# Mutational analysis of a nanobody modelled against a Bacillaceae beta-lactamase

The starting design is a 113-residue nanobody that sits against the helices and adjoining loops of its target, a Bacillaceae beta-lactamase. All structures and binding outcomes here are computational predictions, and none has been measured.

Target sequence: MKIEELRDRLSNELAGCKGRASLFLEIEGSIIESNSNVVYQSASLIKLLILFEALRLIEAGKLQKDKIVTIKESDKIGDTGVLQAMKVKQLTVEDLLSLMIIVSDNSATNLLIDLIGINSINSAITMIGMKNSILQRKMLDFDAIQSGHDNFTSAADIALCLKEAVAGGSLNKHSKNTFFSFLLQQQFKEKLPFYLDDTLLKIGNKTGELPGVEHDCGIISYGKKQAFIVVLIDGLSEPESGKTAIRQIGKHVNRFITGISTETDHI

Starting design: DVQLQASGGGSVQAGGSLRLSCVASQNISGFFPMGWYRQVPGSQRERVALILLEYAIYAGSVEGRFTISRDNAKNSIYLQMNNLKPEDSAVYYCRAVLEDNYWGQGTQVTVSS

Co-folded model of the target and the binder:
Amino acid sequence: MKIEELRDRLSNELAGCKGRASLFLEIEGSIIESNSNVVYQSASLIKLLILFEALRLIEAGKLQKDKIVTIKESDKIGDTGVLQAMKVKQLTVEDLLSLMIIVSDNSATNLLIDLIGINSINSAITMIGMKNSILQRKMLDFDAIQSGHDNFTSAADIALCLKEAVAGGSLNKHSKNTFFSFLLQQQFKEKLPFYLDDTLLKIGNKTGELPGVEHDCGIISYGKKQAFIVVLIDGLSEPESGKTAIRQIGKHVNRFITGISTETDHI
Amino acid sequence: DVQLQASGGGSVQAGGSLRLSCVASQNISGFFPMGWYRQVPGSQRERVALILLEYAIYAGSVEGRFTISRDNAKNSIYLQMNNLKPEDSAVYYCRAVLEDNYWGQGTQVTVSS
């Protein structure tokens, strides 16, 4: 499959989506974009920026990865994650960062926002040049949402974050490896990674979900190459429609990288 | 008062394998994290692996080479260490997180070039 066939296949998947979709893909020196600067609710993709700033602070010695964080019962919020089901009263910063990324734990996320600070995280967003992104609320802060304070991003901005985190100058090699390692250990693989061949590819992803919103983004490492992909979808009446579109995008990217085709088996 | 007993350390050549075991003195449910840490003299302990509920988390330096597992029937966790490297040489400690942090005695792992 050549890059132009990939572009056409991705364009067809986006056009067939029953929501408002955007794409950023950087692969083998090419960039394929669709509405990549359009602003979306970030959902849990904003957690990538919390991880980025946390690693920057740890590298600078301003935050200790082994620092103990006390967990009160009031800190345990329902919804996504596992911390509300655990009986622990303390975890390290490193433990909380792991939970925030691999199972999108909202309790861990809000504790980390308190520890790091919204202003510190938004300064990192500005430093990366993410002009359509902002953190304005904690997870499950419905009062903030009703007053118009939400978390926003774009596909291009998430791609900037991913590229800066693993290939840019902001983090040292150890921190870059840590960032990618957390994404590699993602437990929610039902969207972008679903049709990607993990026997040939290293796939790190981060999901986002809200009512009517299905997002996924990732870094695909193969040989000495990396691909960066972001898919944002909102306006969905049915979540499965969005998840299916993201899976198909991943399937086309898999064919491009691996060369496996199901439609052109000529004798 | 939970006691943790770690074992399975030893000497091995680079590329070799070892399996560490940690036995708890009482039943620890999956609602409490357990893990493996390692320490080189003069350094702080570093987290190698953590298991919580059915999820496992690894240090980036060991991901794909090490596997943590839990056997509730034996009150045990394990660390399978494959493709060992000289930089994996350390004292390995198991950890259980209940009301407090409980640590086992260390077991030495030595990987020669």

Numbering is sequential along each chain. In CDR1, Phe32 rests on target Lys87, and Pro33 on target Met86 and Val88. CDR2 covers a largely hydrophobic patch that includes target Val82, Leu99, Ile102 and Val103, while its Tyr58 reaches target Gln185. Framework Arg47 and CDR3 Arg95 both form salt bridges with target Asp95. Each design below is compared with the parent sequence, the best found up to that point.

## 1. Pro33Leu and Glu99Leu

In the Pro33Leu, Glu99Leu variant, predicted recognition of the target is far better. Leu33 gives up proline's packing and only grazes target Leu91 and Asp95, but neighbouring Phe32 leaves target Lys87 for Val82, Leu83 and Met86. Removing the rigid proline may let the ring settle into this hydrophobic pocket. Binder Leu99, replacing a glutamate that hardly met the target, lies against target Lys87 and Lys89 and forms a backbone hydrogen bond with the latter. Both mutations enter the parent sequence.

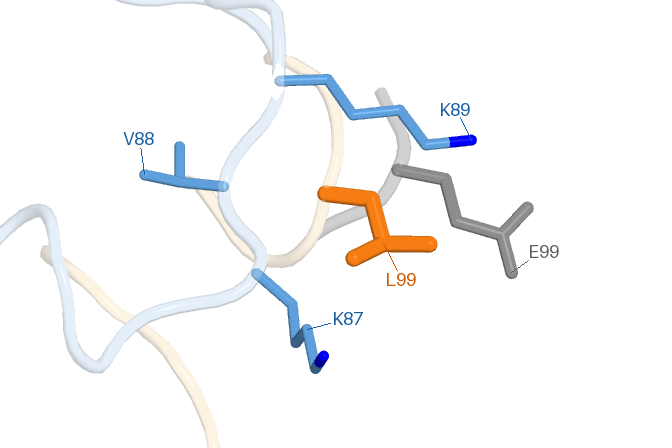
Glu99Leu beside target Lys87, Val88 and Lys89, with the old side chain gray, the new one orange and target residues blue. Each close-up shows one of several predicted models, with close polar atoms joined by dashes; the text counts only contacts that most of the models share.

## 2. Phe32Tyr and Tyr58Asn

The interface with Phe32Tyr and Tyr58Asn is likely far worse than the parent's. Phe32 nestles among target Val82, Leu83, Met86, Val88, Leu91 and Leu99, whereas Tyr32 lies on Met86 and Lys87, perhaps because its hydroxyl is costly to bury. Asn58 also loses Tyr58's backbone hydrogen bonds to target Ser181 and Gln185. Either change could be responsible, and neither is kept.

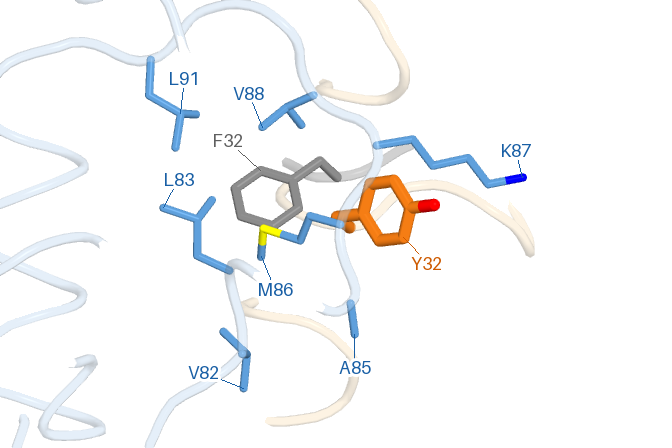
Phe32Tyr with target residues including Val82, Leu83, Met86 and Lys87.

## 3. Ile57Thr and Arg95Lys

Ile57Thr and Arg95Lys greatly loosen the binder's modelled grip, leaving no reliable placement on the target. In the parent, which is retained, Ile57 contacts target Ile102 and Gln185, and Arg95 pairs with target Asp95. Threonine offers less hydrophobic surface, and lysine keeps the charge without arginine's reach or forked hydrogen-bonding group.

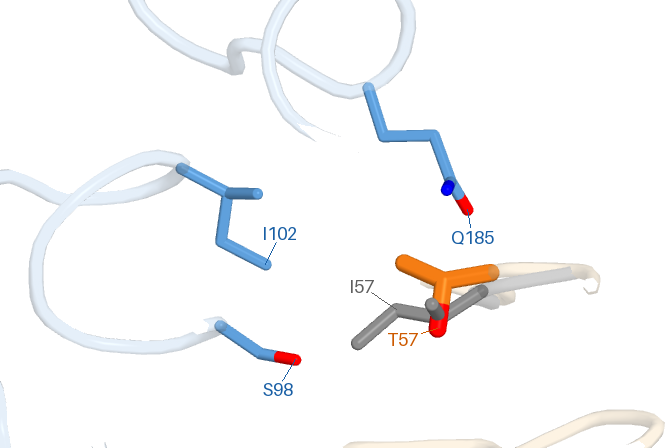
Ile57Thr, overlaid on the parent's pose, near target Ser98, Ile102 and Gln185.

## 4. Arg95Lys and Leu99Tyr

Predicted binding after Arg95Lys and Leu99Tyr is far worse than the parent's, and the pair is dropped. With no dependable pose, the fate of the salt bridge to target Asp95 and the contacts with target Lys87 and Lys89 cannot be read. Lys95 is common to this design and the previous one, which casts suspicion on it.

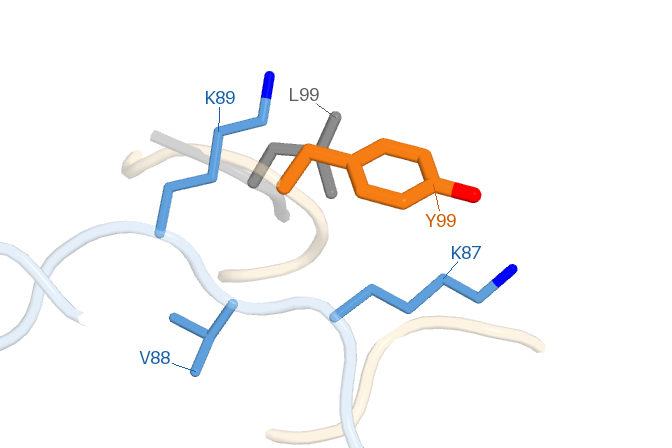
Leu99Tyr with target Lys87, Val88 and Lys89.

## 5. Tyr55His and Asp100Gly

Tyr55His with Asp100Gly sharply lowers predicted affinity, and no convincing complex emerges. Tyr55 lies on target Val103 and Gln187, which a smaller, more polar histidine may cover poorly. Asp100 only brushes target Lys89 and Gln90, but glycine could make CDR3 too flexible. The parent stands.

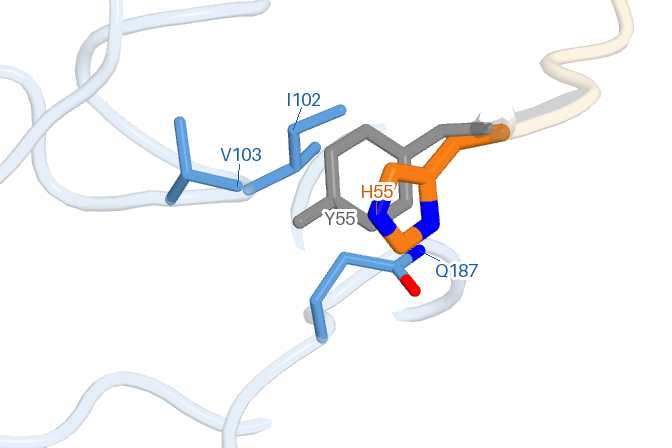
Tyr55His, overlaid on the parent's pose, near target Ile102, Val103 and Gln187.

## 6. Leu33Ile and Leu98Ile

Per the model, binding after Leu33Ile and Leu98Ile moves steeply downward, so neither is kept. Ile33 presses on target Asp95, which Leu33 only skims, while binder residue 98 remains marginal, now near target Lys87 as well as Val88. These contacts explain little, although branching close to the backbone might strain either loop.

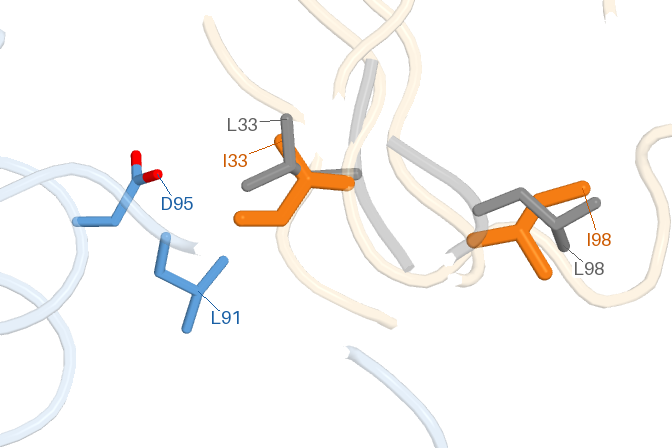
Leu33Ile and Leu98Ile, with target Leu91 and Asp95.

## 7. Leu33Arg and Tyr58Asn

In the Leu33Arg, Tyr58Asn variant, predicted recognition is far poorer, with no trustworthy pose. Arginine might seem a natural partner for target Asp95, but binder Arg95 already fills that role, and a second charge beside target Leu91 may be unwelcome. Asn58, seen earlier without the bond to target Gln185, could equally be responsible. Both are discarded.

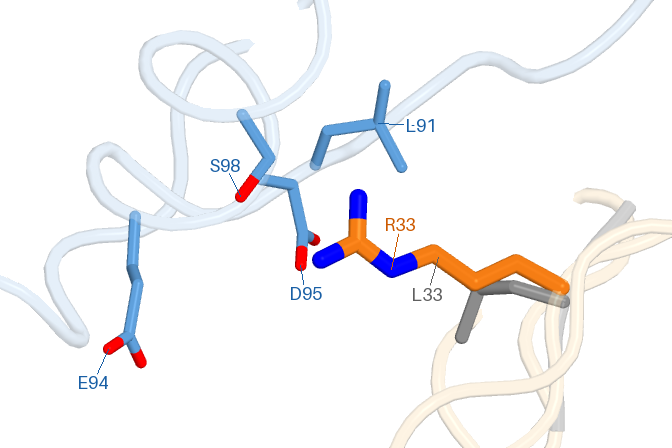
Leu33Arg, overlaid on the parent's pose, near target Leu91, Glu94, Asp95 and Ser98.

## 8. Gly30Ser and Leu52Met

The interface with Gly30Ser and Leu52Met is likely better than the parent's. Met52 preserves leucine's contact with target Leu99 and extends to target Asp95, plausibly because its longer, flexible chain follows the helix surface. Residue 30 makes no persistent target contact before or after, though an indirect contribution remains possible. Both mutations join the parent sequence.

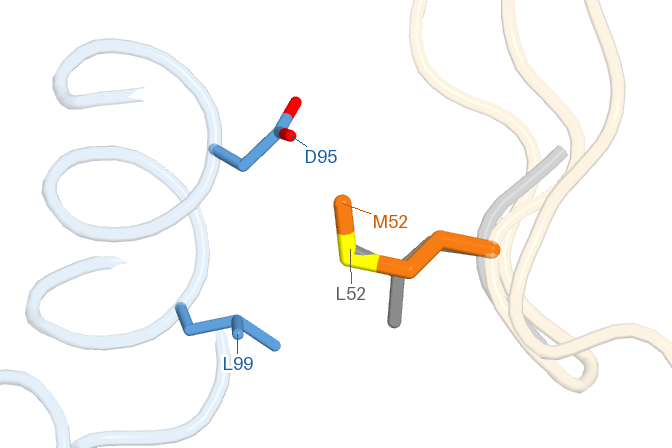
Leu52Met with target Asp95 and Leu99.

## 9. Leu33Phe and Leu53Trp

Leu33Phe and Leu53Trp considerably weaken the binder's modelled grip. Phe33 packs against target Leu91, Asp95 and Leu99, and Trp53 retains leucine's partners, target Val82 and Met86. Although Arg47 regains its salt bridge to target Asp95, Met52 loses that residue, and hydrogen bonds to target Gln64 and Gln90 disappear. The added bulk may displace the surrounding interface. The parent is unchanged.

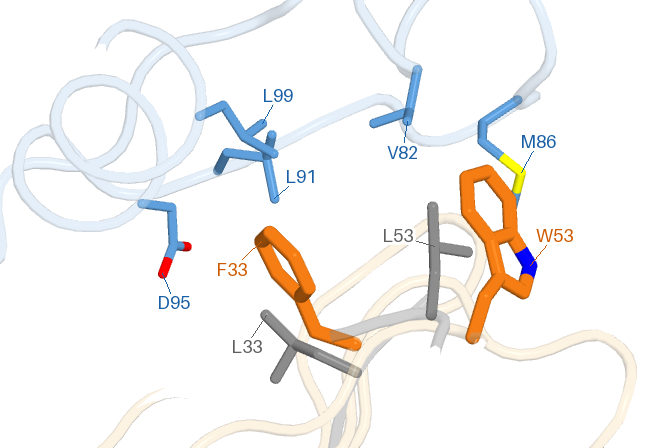
Leu33Phe and Leu53Trp with target Val82, Met86, Leu91, Asp95 and Leu99.

## 10. Ala56Ser and Asp100Glu

Predicted binding after Ala56Ser and Asp100Glu is better than the parent's, and both are carried forward. Ser56, like alanine, only skirts target Gln185. Glu100 stays in light contact with target Gln90 and no longer grazes Lys89. These peripheral contacts do not account for the gain.

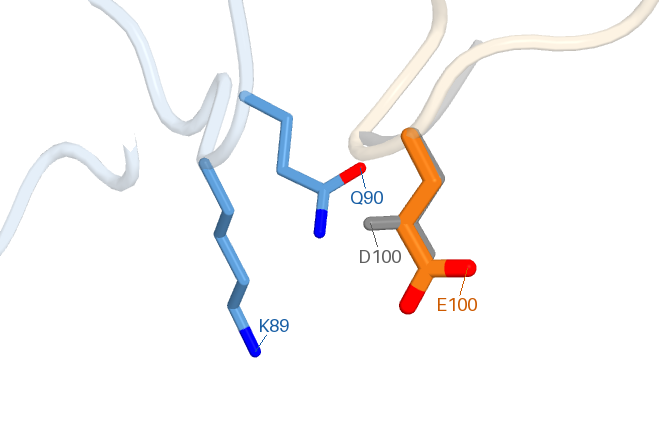
Asp100Glu with target Lys89 and Gln90.

## 11. Tyr55Lys and Leu99Pro

Tyr55Lys with Leu99Pro markedly lowers predicted affinity. Lys55 keeps target Gln187 but loses hydrophobic Val103. Pro99 still holds target Lys89, yet gives up the packing on Lys87 and the parent's backbone hydrogen bond to Gln90, as might be expected of a constrained residue lacking an amide hydrogen. Either loss could matter, and neither mutation is retained.

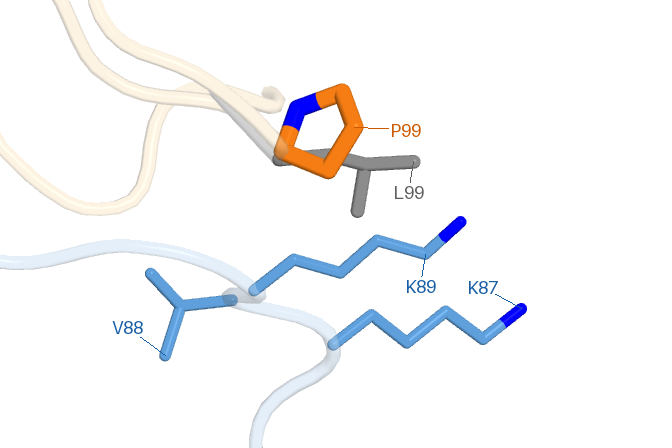
Leu99Pro with target Lys87, Val88 and Lys89.

## 12. Tyr55Phe and Leu99Glu

Per the model, binding after Tyr55Phe and Leu99Glu moves neither up nor down appreciably, so the parent remains. Phe55 covers target Val103 and Gln187 as tyrosine does, suggesting that the hydroxyl is dispensable. Glu99 keeps leucine's packing and both backbone bonds, and adds a salt bridge to target Lys89 without evident benefit. Since this restores the starting residue, Pro33Leu probably supplied much of the first design's gain.

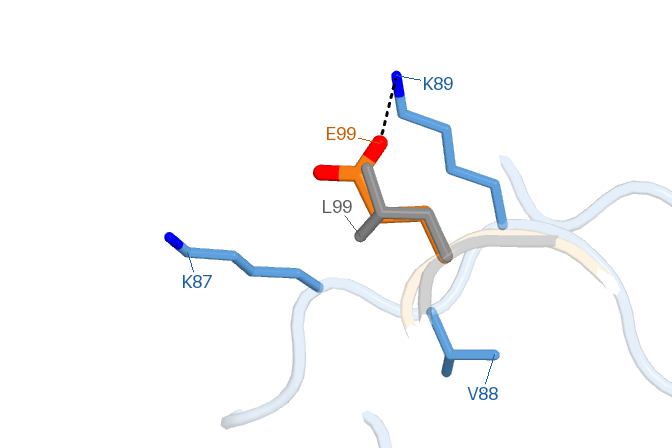
Leu99Glu with target Lys87, Val88 and Lys89.

## 13. Phe32Leu and Met52Leu

In the Phe32Leu, Met52Leu variant, predicted recognition is much poorer. Leu32 retains target Met86, Val88 and Leu91 but no longer reaches Val82, Leu83 or Leu99, so it appears to underfill the pocket. Leu52 simultaneously gives up methionine's contact with target Asp95. Both losses may contribute, and the pair is set aside.

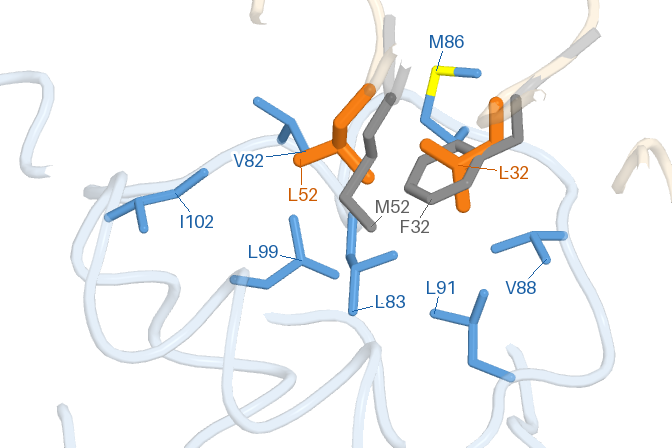
Phe32Leu and Met52Leu with target residues including Val82, Leu83, Met86 and Leu99.

## 14. Ser56Pro and Leu99Tyr

The interface with Ser56Pro and Leu99Tyr is likely about equal to that of the parent, which is kept. Pro56 remains at the fringe of target Gln185, and Tyr99 reproduces leucine's packing on target Lys87 and Lys89 and its backbone bonds. Tolerance of tyrosine here, albeit in a later parent, further implicates Arg95Lys in the fourth design's decline.

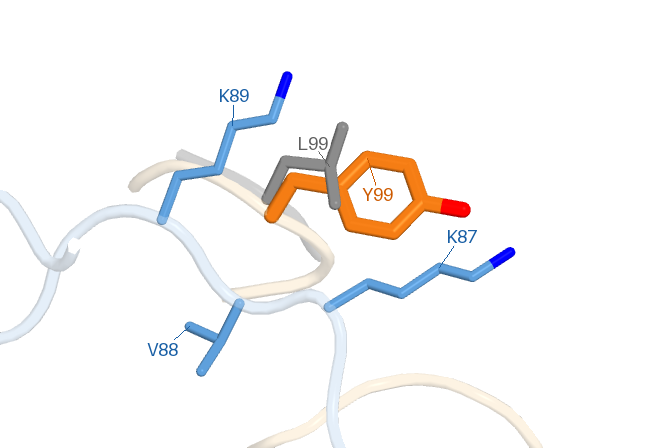
Leu99Tyr alongside target Lys87, Val88 and Lys89.

## 15. Tyr55Phe and Ser56Ala

Tyr55Phe and Ser56Ala leave the modelled grip essentially as it was, and neither is adopted. Phe55 again rests on target Val103 and Gln187, while Ala56 scarcely meets target Gln185. The apparent indifference of position 56 hints that Asp100Glu contributed more to the tenth design's gain.

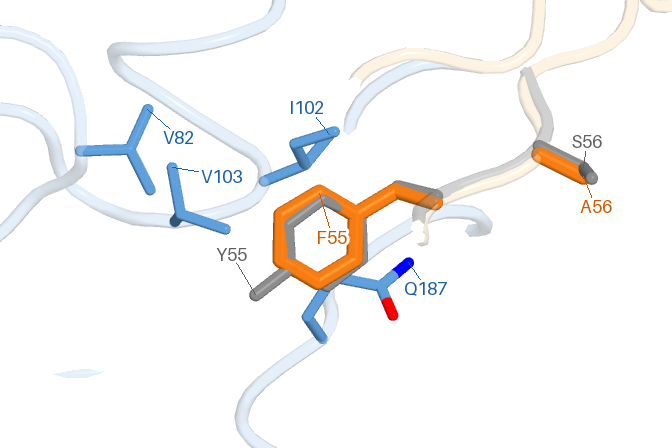
Tyr55Phe and Ser56Ala, with target Val82, Ile102, Val103 and Gln187.

## The final design and what the target favors

The best design overall is the tenth, carrying Gly30Ser, Pro33Leu, Leu52Met, Ala56Ser, Glu99Leu and Asp100Glu. Its interface is modelled with confidence, and it is predicted to bind far better than the starting design.

Final design: DVQLQASGGGSVQAGGSLRLSCVASQNISSFFLMGWYRQVPGSQRERVALIMLEYSIYAGSVEGRFTISRDNAKNSIYLQMNNLKPEDSAVYYCRAVLLENYWGQGTQVTVSS

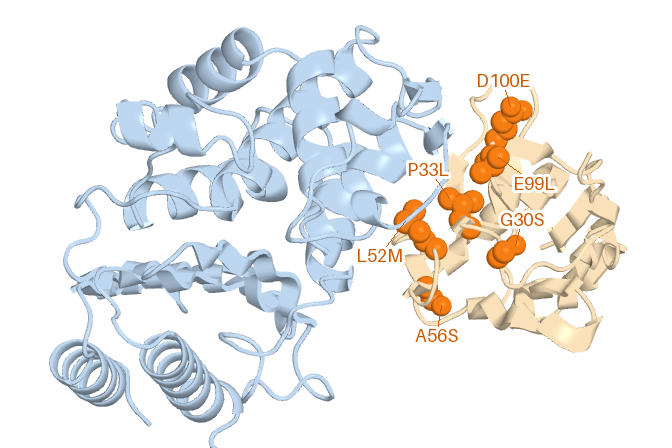
The whole final complex, with the target pale blue, the binder pale orange and side chains that differ from the start as orange spheres.

Because mutations came in pairs, individual preferences are inferred. The predictions favor phenylalanine at binder position 32, filling the hydrophobic pocket around target Val82, Leu83 and Met86, with leucine beside it at 33. They favor Arg95 opposite target Asp95, Met52 across target Asp95 and Leu99, and Leu53 on target Val82 and Met86. The rest of CDR2 fares best with tyrosine or phenylalanine at 55 over target Val103, Ile57 on target Ile102 and Tyr58 beside target Gln185. At binder position 99, backbone pairing with target Lys89 and Gln90 seems to matter more than the side chain, as leucine, glutamate and tyrosine all serve. Position 56 is also permissive, and glutamate is tentatively preferred at 100.

The predictions disfavor designs with tyrosine or leucine at 32, with beta-branched, aromatic or charged replacements at 33, or with tryptophan at 53. The same holds for histidine or lysine at 55, threonine at 57, asparagine at 58, lysine at 95, isoleucine at 98, proline at 99 and glycine at 100.